# Shaping a minibinder against the sigma factor SigI

The starting design is a 63-residue minibinder that sets three helices against RNA polymerase sigma factor SigI from Acetivibrio saccincola. Structures and effects on binding alike are computed here, and none comes from an experiment.

Target sequence: MYPDIINESVEKNKDNEEELAEHRRLELQQLKEQLKEWEIHFFDLIKESPKQESARLMVSQVVRFILSRRGMLEKTKESKTLPMDEIEKYLKIPRKKIETVQKYIIAVLLICTGDFHLIKEHVNFINGM

Starting binder: MSKEEKLLKKFEKEAKKNEKQLDKDFEKAEKTGSASATNKIFIKLVYVFAEPKEIVKLIKKLQ

Structure prediction before any mutation:
């Protein structure tokens, strides 16, 4: 009785971790394919990653704005571009500033709105939106 | 410098050093199906979005 229970629990935990790793792989693959549609590579995200708190706050503001406006996310995805005129007009953020982190913003939008449950858990400064 | 800070700095250095290798590493993990290889790539990607404290936790959990 007890040895069977212990063995079953150990094998169940091992299978769960293997299943989680497979789900991570699938999410990574899906994200890579979606980013490819935007001509975004993982390297671009490392390069554009905001290093300063003010830049992270700006990214959060832009993401929140796009998600708060009805139809704006869908328009962004259809056009394959950020709504720069609306961001500049409403948020008063210079276009040049947004362009330095444009690919990063797009990646955050895709993660937050897609089936990236495991990746999304670790996007902390956006999760509270 | 704490052990956690040293771990994070080492990871950041490796992540920046291997930026173009990430696509190849992903393809290798897909071919092998290795959980360990997948988790390493997952951590490298999440590093881009996560706070330093979260990255340290993830490294300890998955490596």
């Amino acid at each position: 009785m007890y040895p069977d229970i212990i063995n079953e629990s150990v094998e169940k935990n091992k299978d769960n971790e293997e299943e989680l790793a497979e789900h991570r792989r699938l999410e990574l693959q899906q994200l890579k394919e979606q980013l490819k549609e935007w001509e975004i590579h993982f390297f671009d995200l490392i390069k554009e990653s905001p290093k300063q708190e003010s830049a992270r706050l700006m990214v959060s503001q832009v993401v929140r704005f796009i998600l708060s406006r009805r139809g704006m996310l869908e328009k962004t995805k259809e056009s394959k571009t950020l709504p720069m005129d609306e961001i500049e007009k409403y948020l008063k953020i210079p276009r040049k500033k947004i362009e330095t982190v444009q690919k990063y913003i797009i990646a955050v939008l895709l993660i937050c709105t897609g089936d990236f449950h495991l990746i999304k858990e670790h996007v902390n400064f956006i999760n509270g939106m | 410098m704490s052990k956690e800070e040293k771990l994070l700095k080492k990871f950041e250095k490796e992540a920046k050093k291997n930026e173009k290798q990430l696509d190849k590493d992903f393809e290798k993990a897909e071919k092998t199906g290795s959980a360990s290889a997948t988790n390493k790539i997952f951590i490298k990607l999440v590093y881009v979005f996560a706070e330093p404290k979260e990255i340290v936790k993830l490294i300890k959990k998955l490596q």

Binder helix 1 lies along target L28, Q29, K32, F42, F43 and I46. Helix 2 reaches from target R24 to Y104, placing the aromatic rings of binder F42 and F49 against largely hydrophobic surfaces. Helix 3 touches target H122 and R24.

Each mutant is compared with the parent sequence, the best design up to that point. Edits always refer to the binder.

## Around target L28 and H122

Q: What do F42M, A50I and L62V do together?

A: They bring a large predicted loss of affinity. In the parent, binder F42 on helix 2 rests against target R24, L28, L118, I119 and H122, while loop residue A50 grazes target H122 and L62 on helix 3 meets target R24. The mutant cannot be placed reliably. Methionine may be a poor substitute for a broad, rigid ring, but the edits cannot be separated.

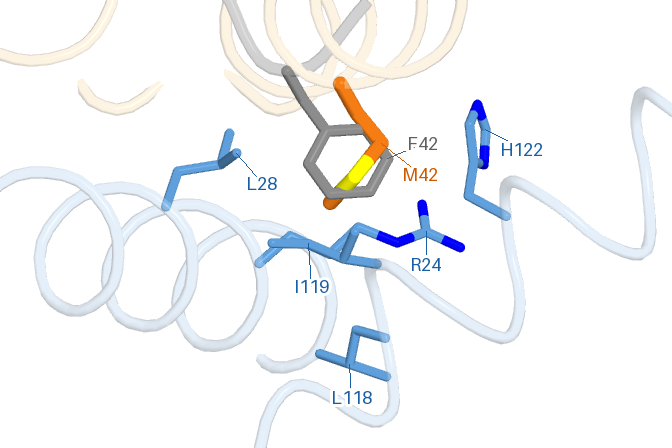
F42M beside target R24, L28, L118, I119 and H122, with the old side chain gray, the new one orange and target residues blue. The close-ups each come from a single predicted structure, whose polar contacts are dashed; only those that persist from model to model count as bonds in the text.

Q: How does the binder respond to L45M, E54D and L62V?

A: Predicted affinity is essentially unchanged, and the parent sequence stays. Methionine on helix 2 covers target L28 and F42 as leucine did. On helix 3, the shorter D54 gives up the hydrogen bond to target H122, and V62 scarcely reaches target R24. Binder D23 gains a salt bridge to target K32, which may compensate.

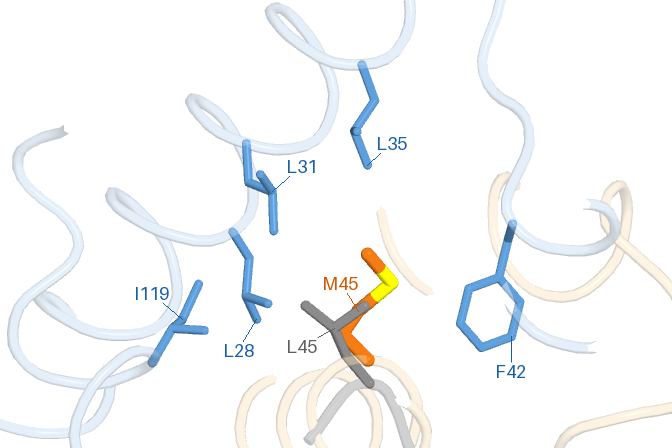
L45M among target L28, L31, L35, F42 and I119.

## The patch from target F43 to Y104

Q: What is the effect of E19S?

A: This edit is expected to enhance affinity greatly, and the mutant becomes the parent sequence. Serine on helix 1 touches target F43 and I46, just as glutamate did, while binder L45 loses contact with target L28. These contacts do not explain the gain. Plausibly, a small neutral residue avoids the cost of holding a charge against hydrophobic side chains.

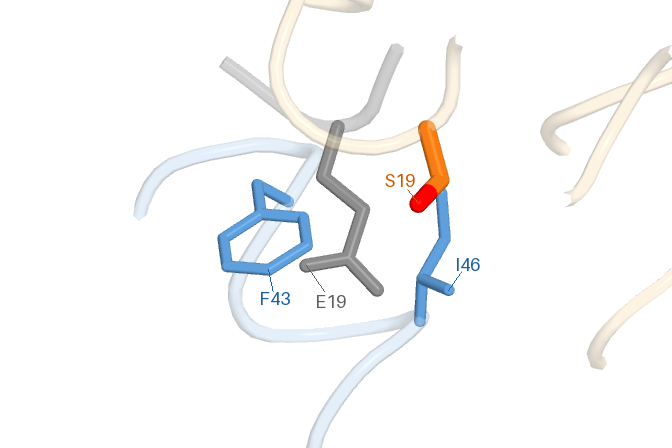
E19S next to target F43 and I46.

Q: What happens with V48Q, near the end of helix 2?

A: The result is a predicted loss, so the edit is set aside. Valine packs against target I46, S49 and Y104, with backbone hydrogen bonds to the latter two. Glutamine bonds to target S49 through its side chain instead and keeps the backbone bond to Y104, but no longer packs on that ring. Binder E54 also loses its bond to target H122. The new polar contact apparently does not repay these costs.

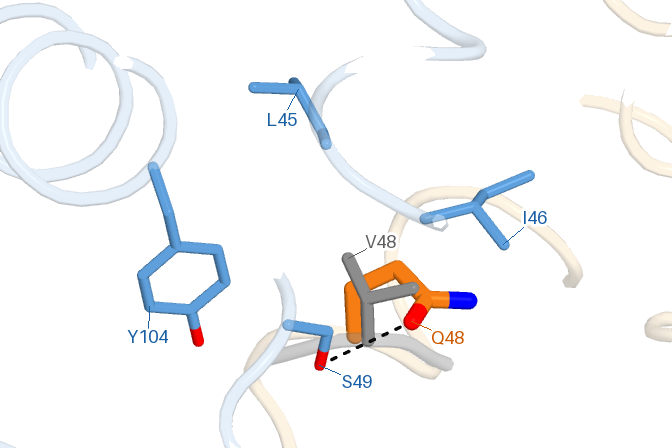
V48Q with target L45, I46, S49 and Y104.

## Target R24, H122 and their neighbours

Q: How do E54R and L62M play out on helix 3?

A: Together they are expected to reduce affinity sharply. Binder E54 hydrogen-bonds to target H122 and L62 leans on target R24, whereas neither replacement holds a stable contact. The earlier mutant carrying E54D lost the same bond without a predicted penalty, so charge reversal or the methionine may be the greater problem.

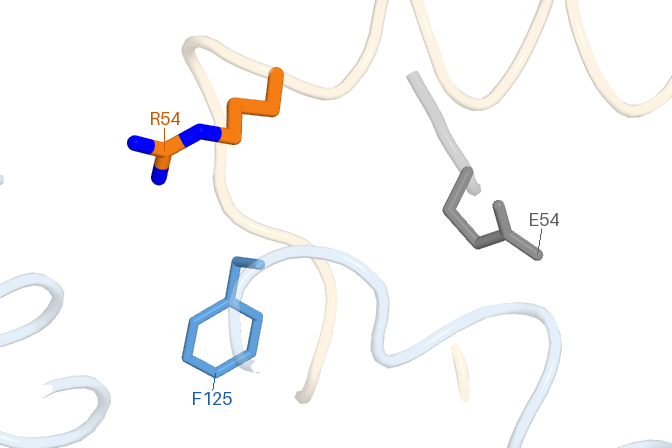
E54R near target F125, with the old binder laid onto the new pose.

Q: What follows from D23V, T38E and F42Q?

A: A large loss is predicted, with no dependable binding pose. Binder D23 on helix 1 hydrogen-bonds to the backbone of target F42 and F43, which a valine side chain cannot do. On helix 2, T38 sits against target R24 and R25, and F42Q puts a polar amide on a mostly hydrophobic surface. Any of these could contribute.

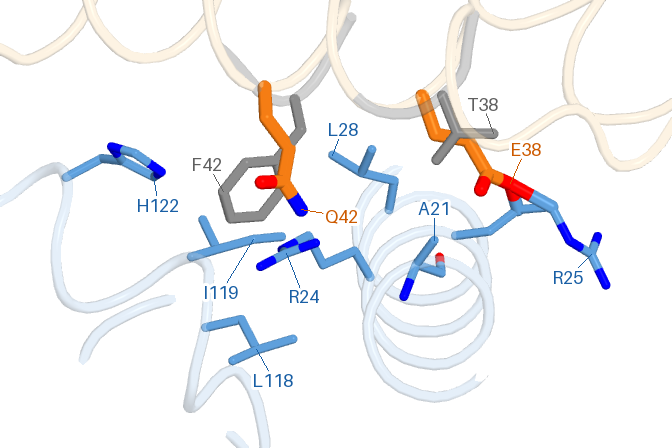
F42Q and T38E with target A21, R24, R25, L28, L118, I119 and H122.

## Where helices 1 and 2 meet the target

Q: What comes of combining F26V, E30L and V48Q?

A: The combination yields a predicted gain, and all three edits enter the parent sequence. On helix 1, the smaller V26 keeps target K32 and F42 but releases R25, L28 and Q29. Binder L30 takes over that surface and adds a backbone hydrogen bond to target R25, replacing glutamate's bond to target Q29 and salt bridge to K32. Binder Q48 again bonds to target S49, and N18 picks up target F43 and I46. Since V48Q alone was unfavorable, the helix 1 pair probably supplies the benefit or changes how glutamine fits.

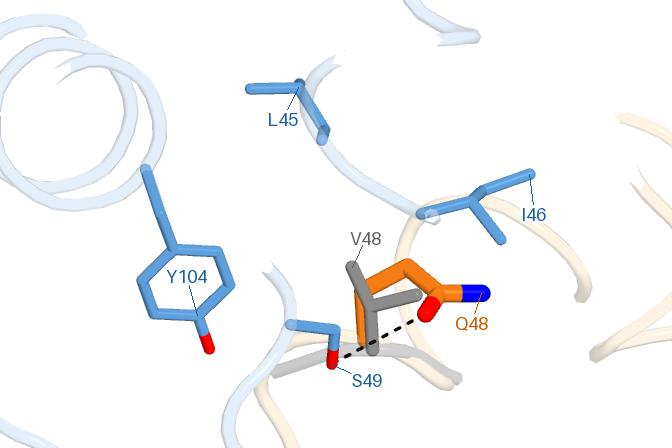
V48Q beside target L45, I46, S49 and Y104.

Q: Where do L45R, Q48M and E51S lead?

A: They lead to a steep predicted loss, and the mutant finds no convincing pose. Binder L45 lies against target L28 and I119, a hydrophobic setting likely to disfavor arginine's charge. Methionine cannot reproduce the side-chain bond from binder Q48 to target S49, and serine shortens the loop residue that touches target N124. Their separate effects are unknown.

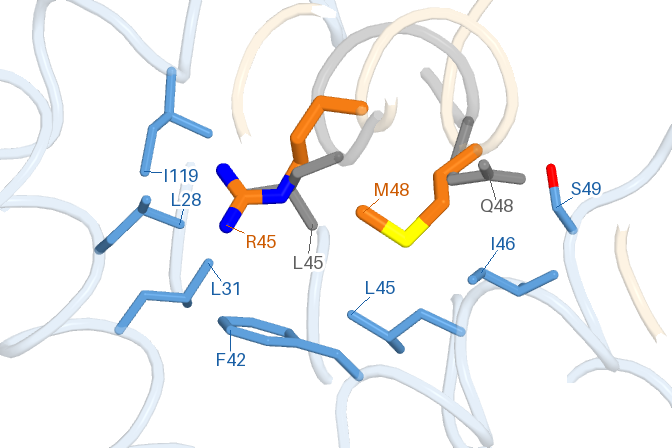
Q48M and L45R with target L28, L31, F42, L45, I46, S49 and I119.

Q: What about Q48L with E51N?

A: This pair is expected to reduce affinity substantially. Binder L48 packs on target L45 and I46 and retains the backbone bond to Y104, but loses the bond to S49. Binder N51 drifts from target N124, and N18 leaves target F43 and I46. Added hydrophobic contact seems not to offset these changes.

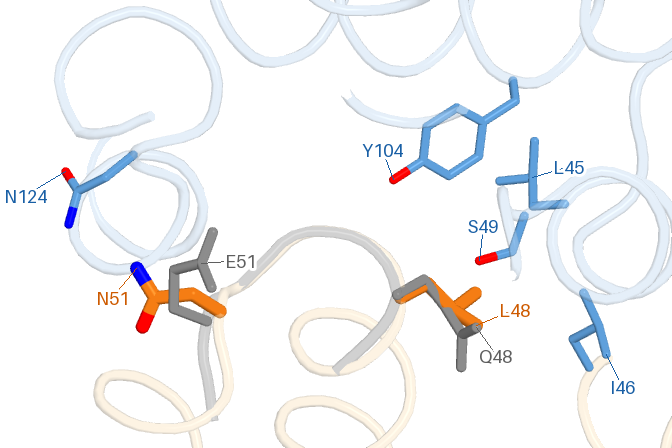
Q48L and E51N with target L45, I46, S49, Y104 and N124.

Q: What do the isomer swaps L22I and L45I do?

A: They are expected to enhance affinity, and both are carried forward. On helix 1, position 22 extends its reach from target F42 to F43 and I46 as well, where binder N18 loses its contacts. On helix 2, position 45 keeps target L28 and trades I119 for F42. Binder F49 gains a backbone-to-backbone hydrogen bond with target N124. Branching nearer the backbone may fit this surface more closely while preserving hydrophobic character.

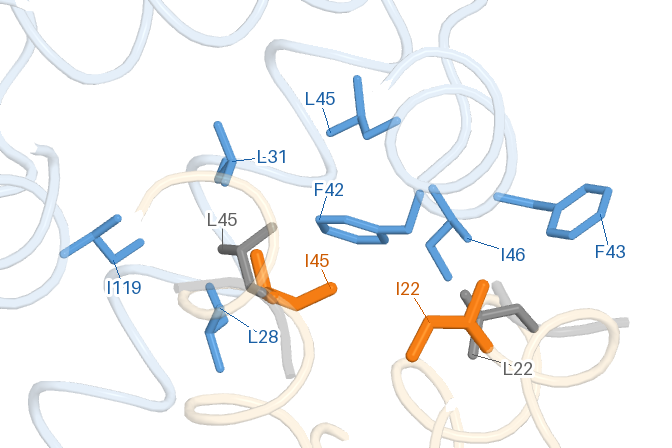
L45I and L22I with target L28, L31, F42, F43, L45, I46 and I119.

Q: How does a mutant with V26F, Q48L and A50V fare?

A: It shows a predicted loss. The restored ring at position 26 reaches target L28, Q29 and K32 in addition to F42, but binder L30 loses target L28 and its bond to R25, suggesting competition for the same space. Binder L48 adds packing on target L45 and S49 while dropping the backbone bond to S49. Binder V50 touches target H122 as alanine did.

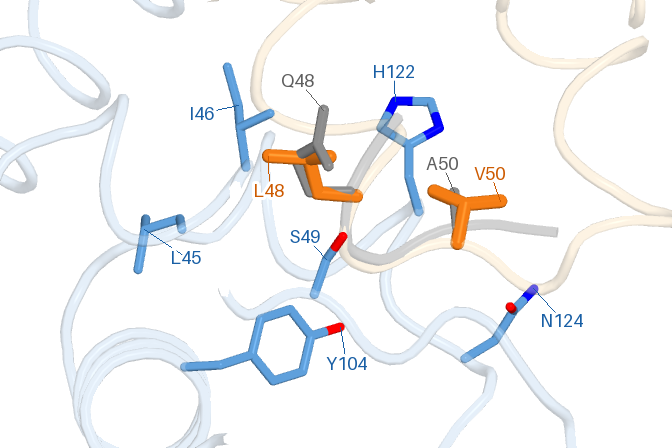
Q48L and A50V with target L45, I46, S49, Y104, H122 and N124.

## The flanks at target R25, I46 and H122

Q: What is the result of L30Y, V46G and L58H?

A: Predicted affinity falls markedly. Binder Y30 keeps target R25 and Q29 but misses L28. Binder V46 and L58 both pack on target H122, which G46 only brushes and H58 does not hold. The bonds from binder E54 to target H122 and from F49 to target N124 also disappear. Glycine may additionally destabilize helix 2.

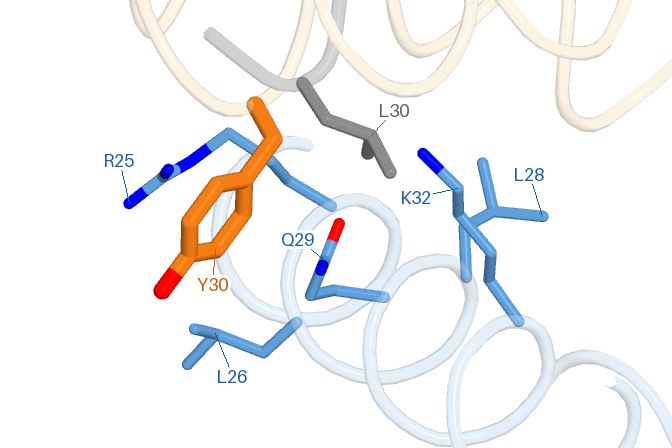
L30Y beside target R25, L26, L28, Q29 and K32.

Q: What changes with S19T and V46T?

A: The two threonines are expected to reduce affinity. Binder T19 still meets target I46, and T46 still meets target H122. Elsewhere, binder I41 loses target L28, F42 loses target H122, and F49 loses its bond to target N124, although Q48 regains a side-chain bond to target S49. Extra bulk at 19 or polarity at 46 might shift the fit.

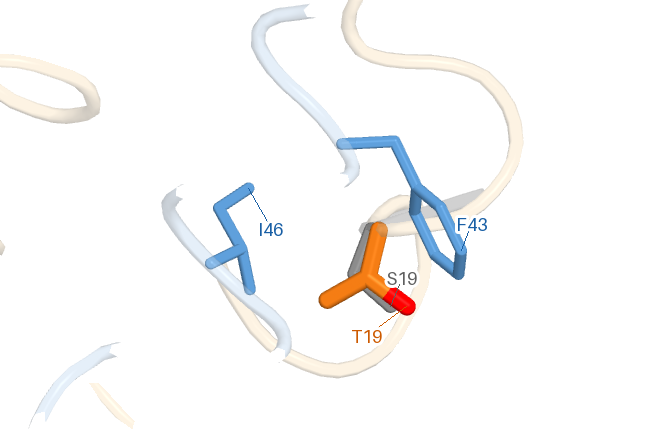
S19T next to target F43 and I46.

## Helix 2 against target R24 and L28

Q: How do A35S, T38A and N39L affect the start of helix 2?

A: They produce a large predicted loss and leave the pose uncertain. Binder A35 hardly touches target A21, but T38 packs on target R24 and R25, and N39 hydrogen-bonds to R24. Alanine offers less surface and leucine has no polar side-chain group, so a weaker hold on these arginines is a plausible cause.

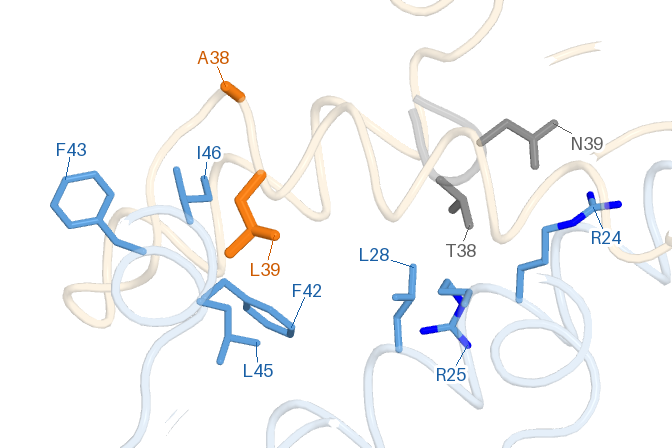
T38A and N39L with target R24, R25, L28, F42, F43, L45 and I46, the mutant laid onto the earlier design's pose.

Q: What happens on making L30N, F42A and E51M?

A: The mutant is expected to reduce affinity greatly, and no trustworthy pose emerges. Alanine removes the ring that spans target R24, L28, L118, I119 and H122. Asparagine makes binder position 30 polar beside target L28, and methionine gives up the group with which binder E51 bonds to target N124. No single edit can be blamed.

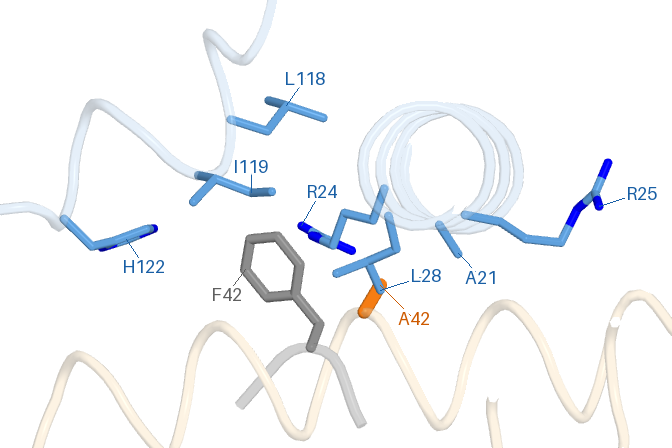
F42A with target A21, R24, R25, L28, L118, I119 and H122, the mutant laid onto the earlier design's pose.

Q: What do E27R, N39E and I41Y bring?

A: The predicted loss is large, again without a reliable pose. Binder E27 on helix 1 grazes target K32, which could repel arginine. Tyrosine may be too bulky where binder I41 meets target L28. Glutamate at 39 could in principle pair with target R24, as asparagine does by hydrogen bonding, but any such benefit does not rescue this combination.

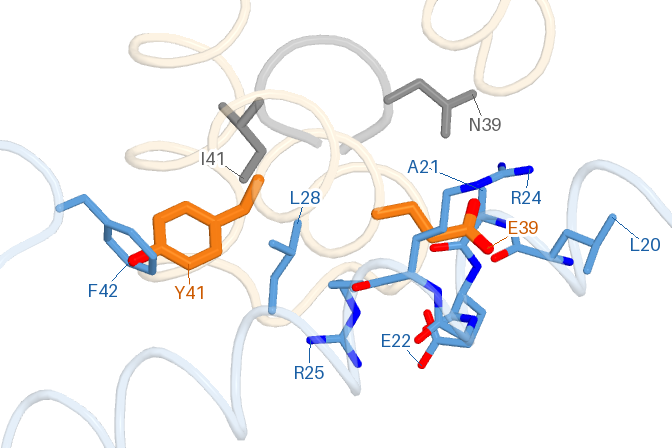
N39E and I41Y with target L20, A21, E22, H23, R24, R25, L28 and F42, the mutant laid onto the earlier design's pose.

## What SigI asks of a binder

The best design carries E19S, L22I, F26V, E30L, L45I and V48Q. It has a confidently modelled interface and a large predicted gain over the start.

Final binder: MSKEEKLLKKFEKEAKKNSKQIDKDVEKALKTGSASATNKIFIKIVYQFAEPKEIVKLIKKLQ

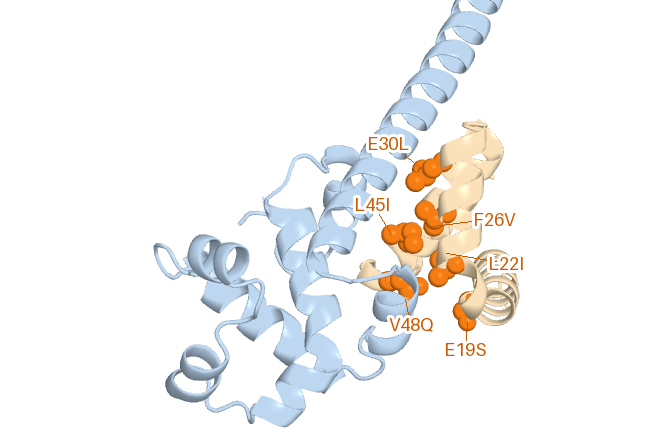
The whole final complex, with the target pale blue, the binder pale orange and side chains that differ from the start as orange spheres.

The predictions favor a hydrophobic center, with binder I22, V26, L30, I41 and I45 covering target L28, F42, F43 and I46. They favor keeping the ring of binder F42, since every mutant replacing it loses a reliable pose, although each carries other edits. Binder F49 fills the patch around target Y104 and V108 but is never varied. Binder V46 and L58 provide nonpolar support for target H122.

At the edges, the predictions favor small, neutral serine at binder position 19, the only gain traced to a single edit. They also favor retaining binder D23 against the backbone of target F42 and F43, T38 and N39 at target R24, and E51 at target N124. Glutamine at 48 is favored only in combination.

Changes to avoid, judging mostly from grouped edits, are charge at binder positions 19 and 45, arginine at 54, glycine or a polar residue at 46, and a large ring at 26 alongside L30.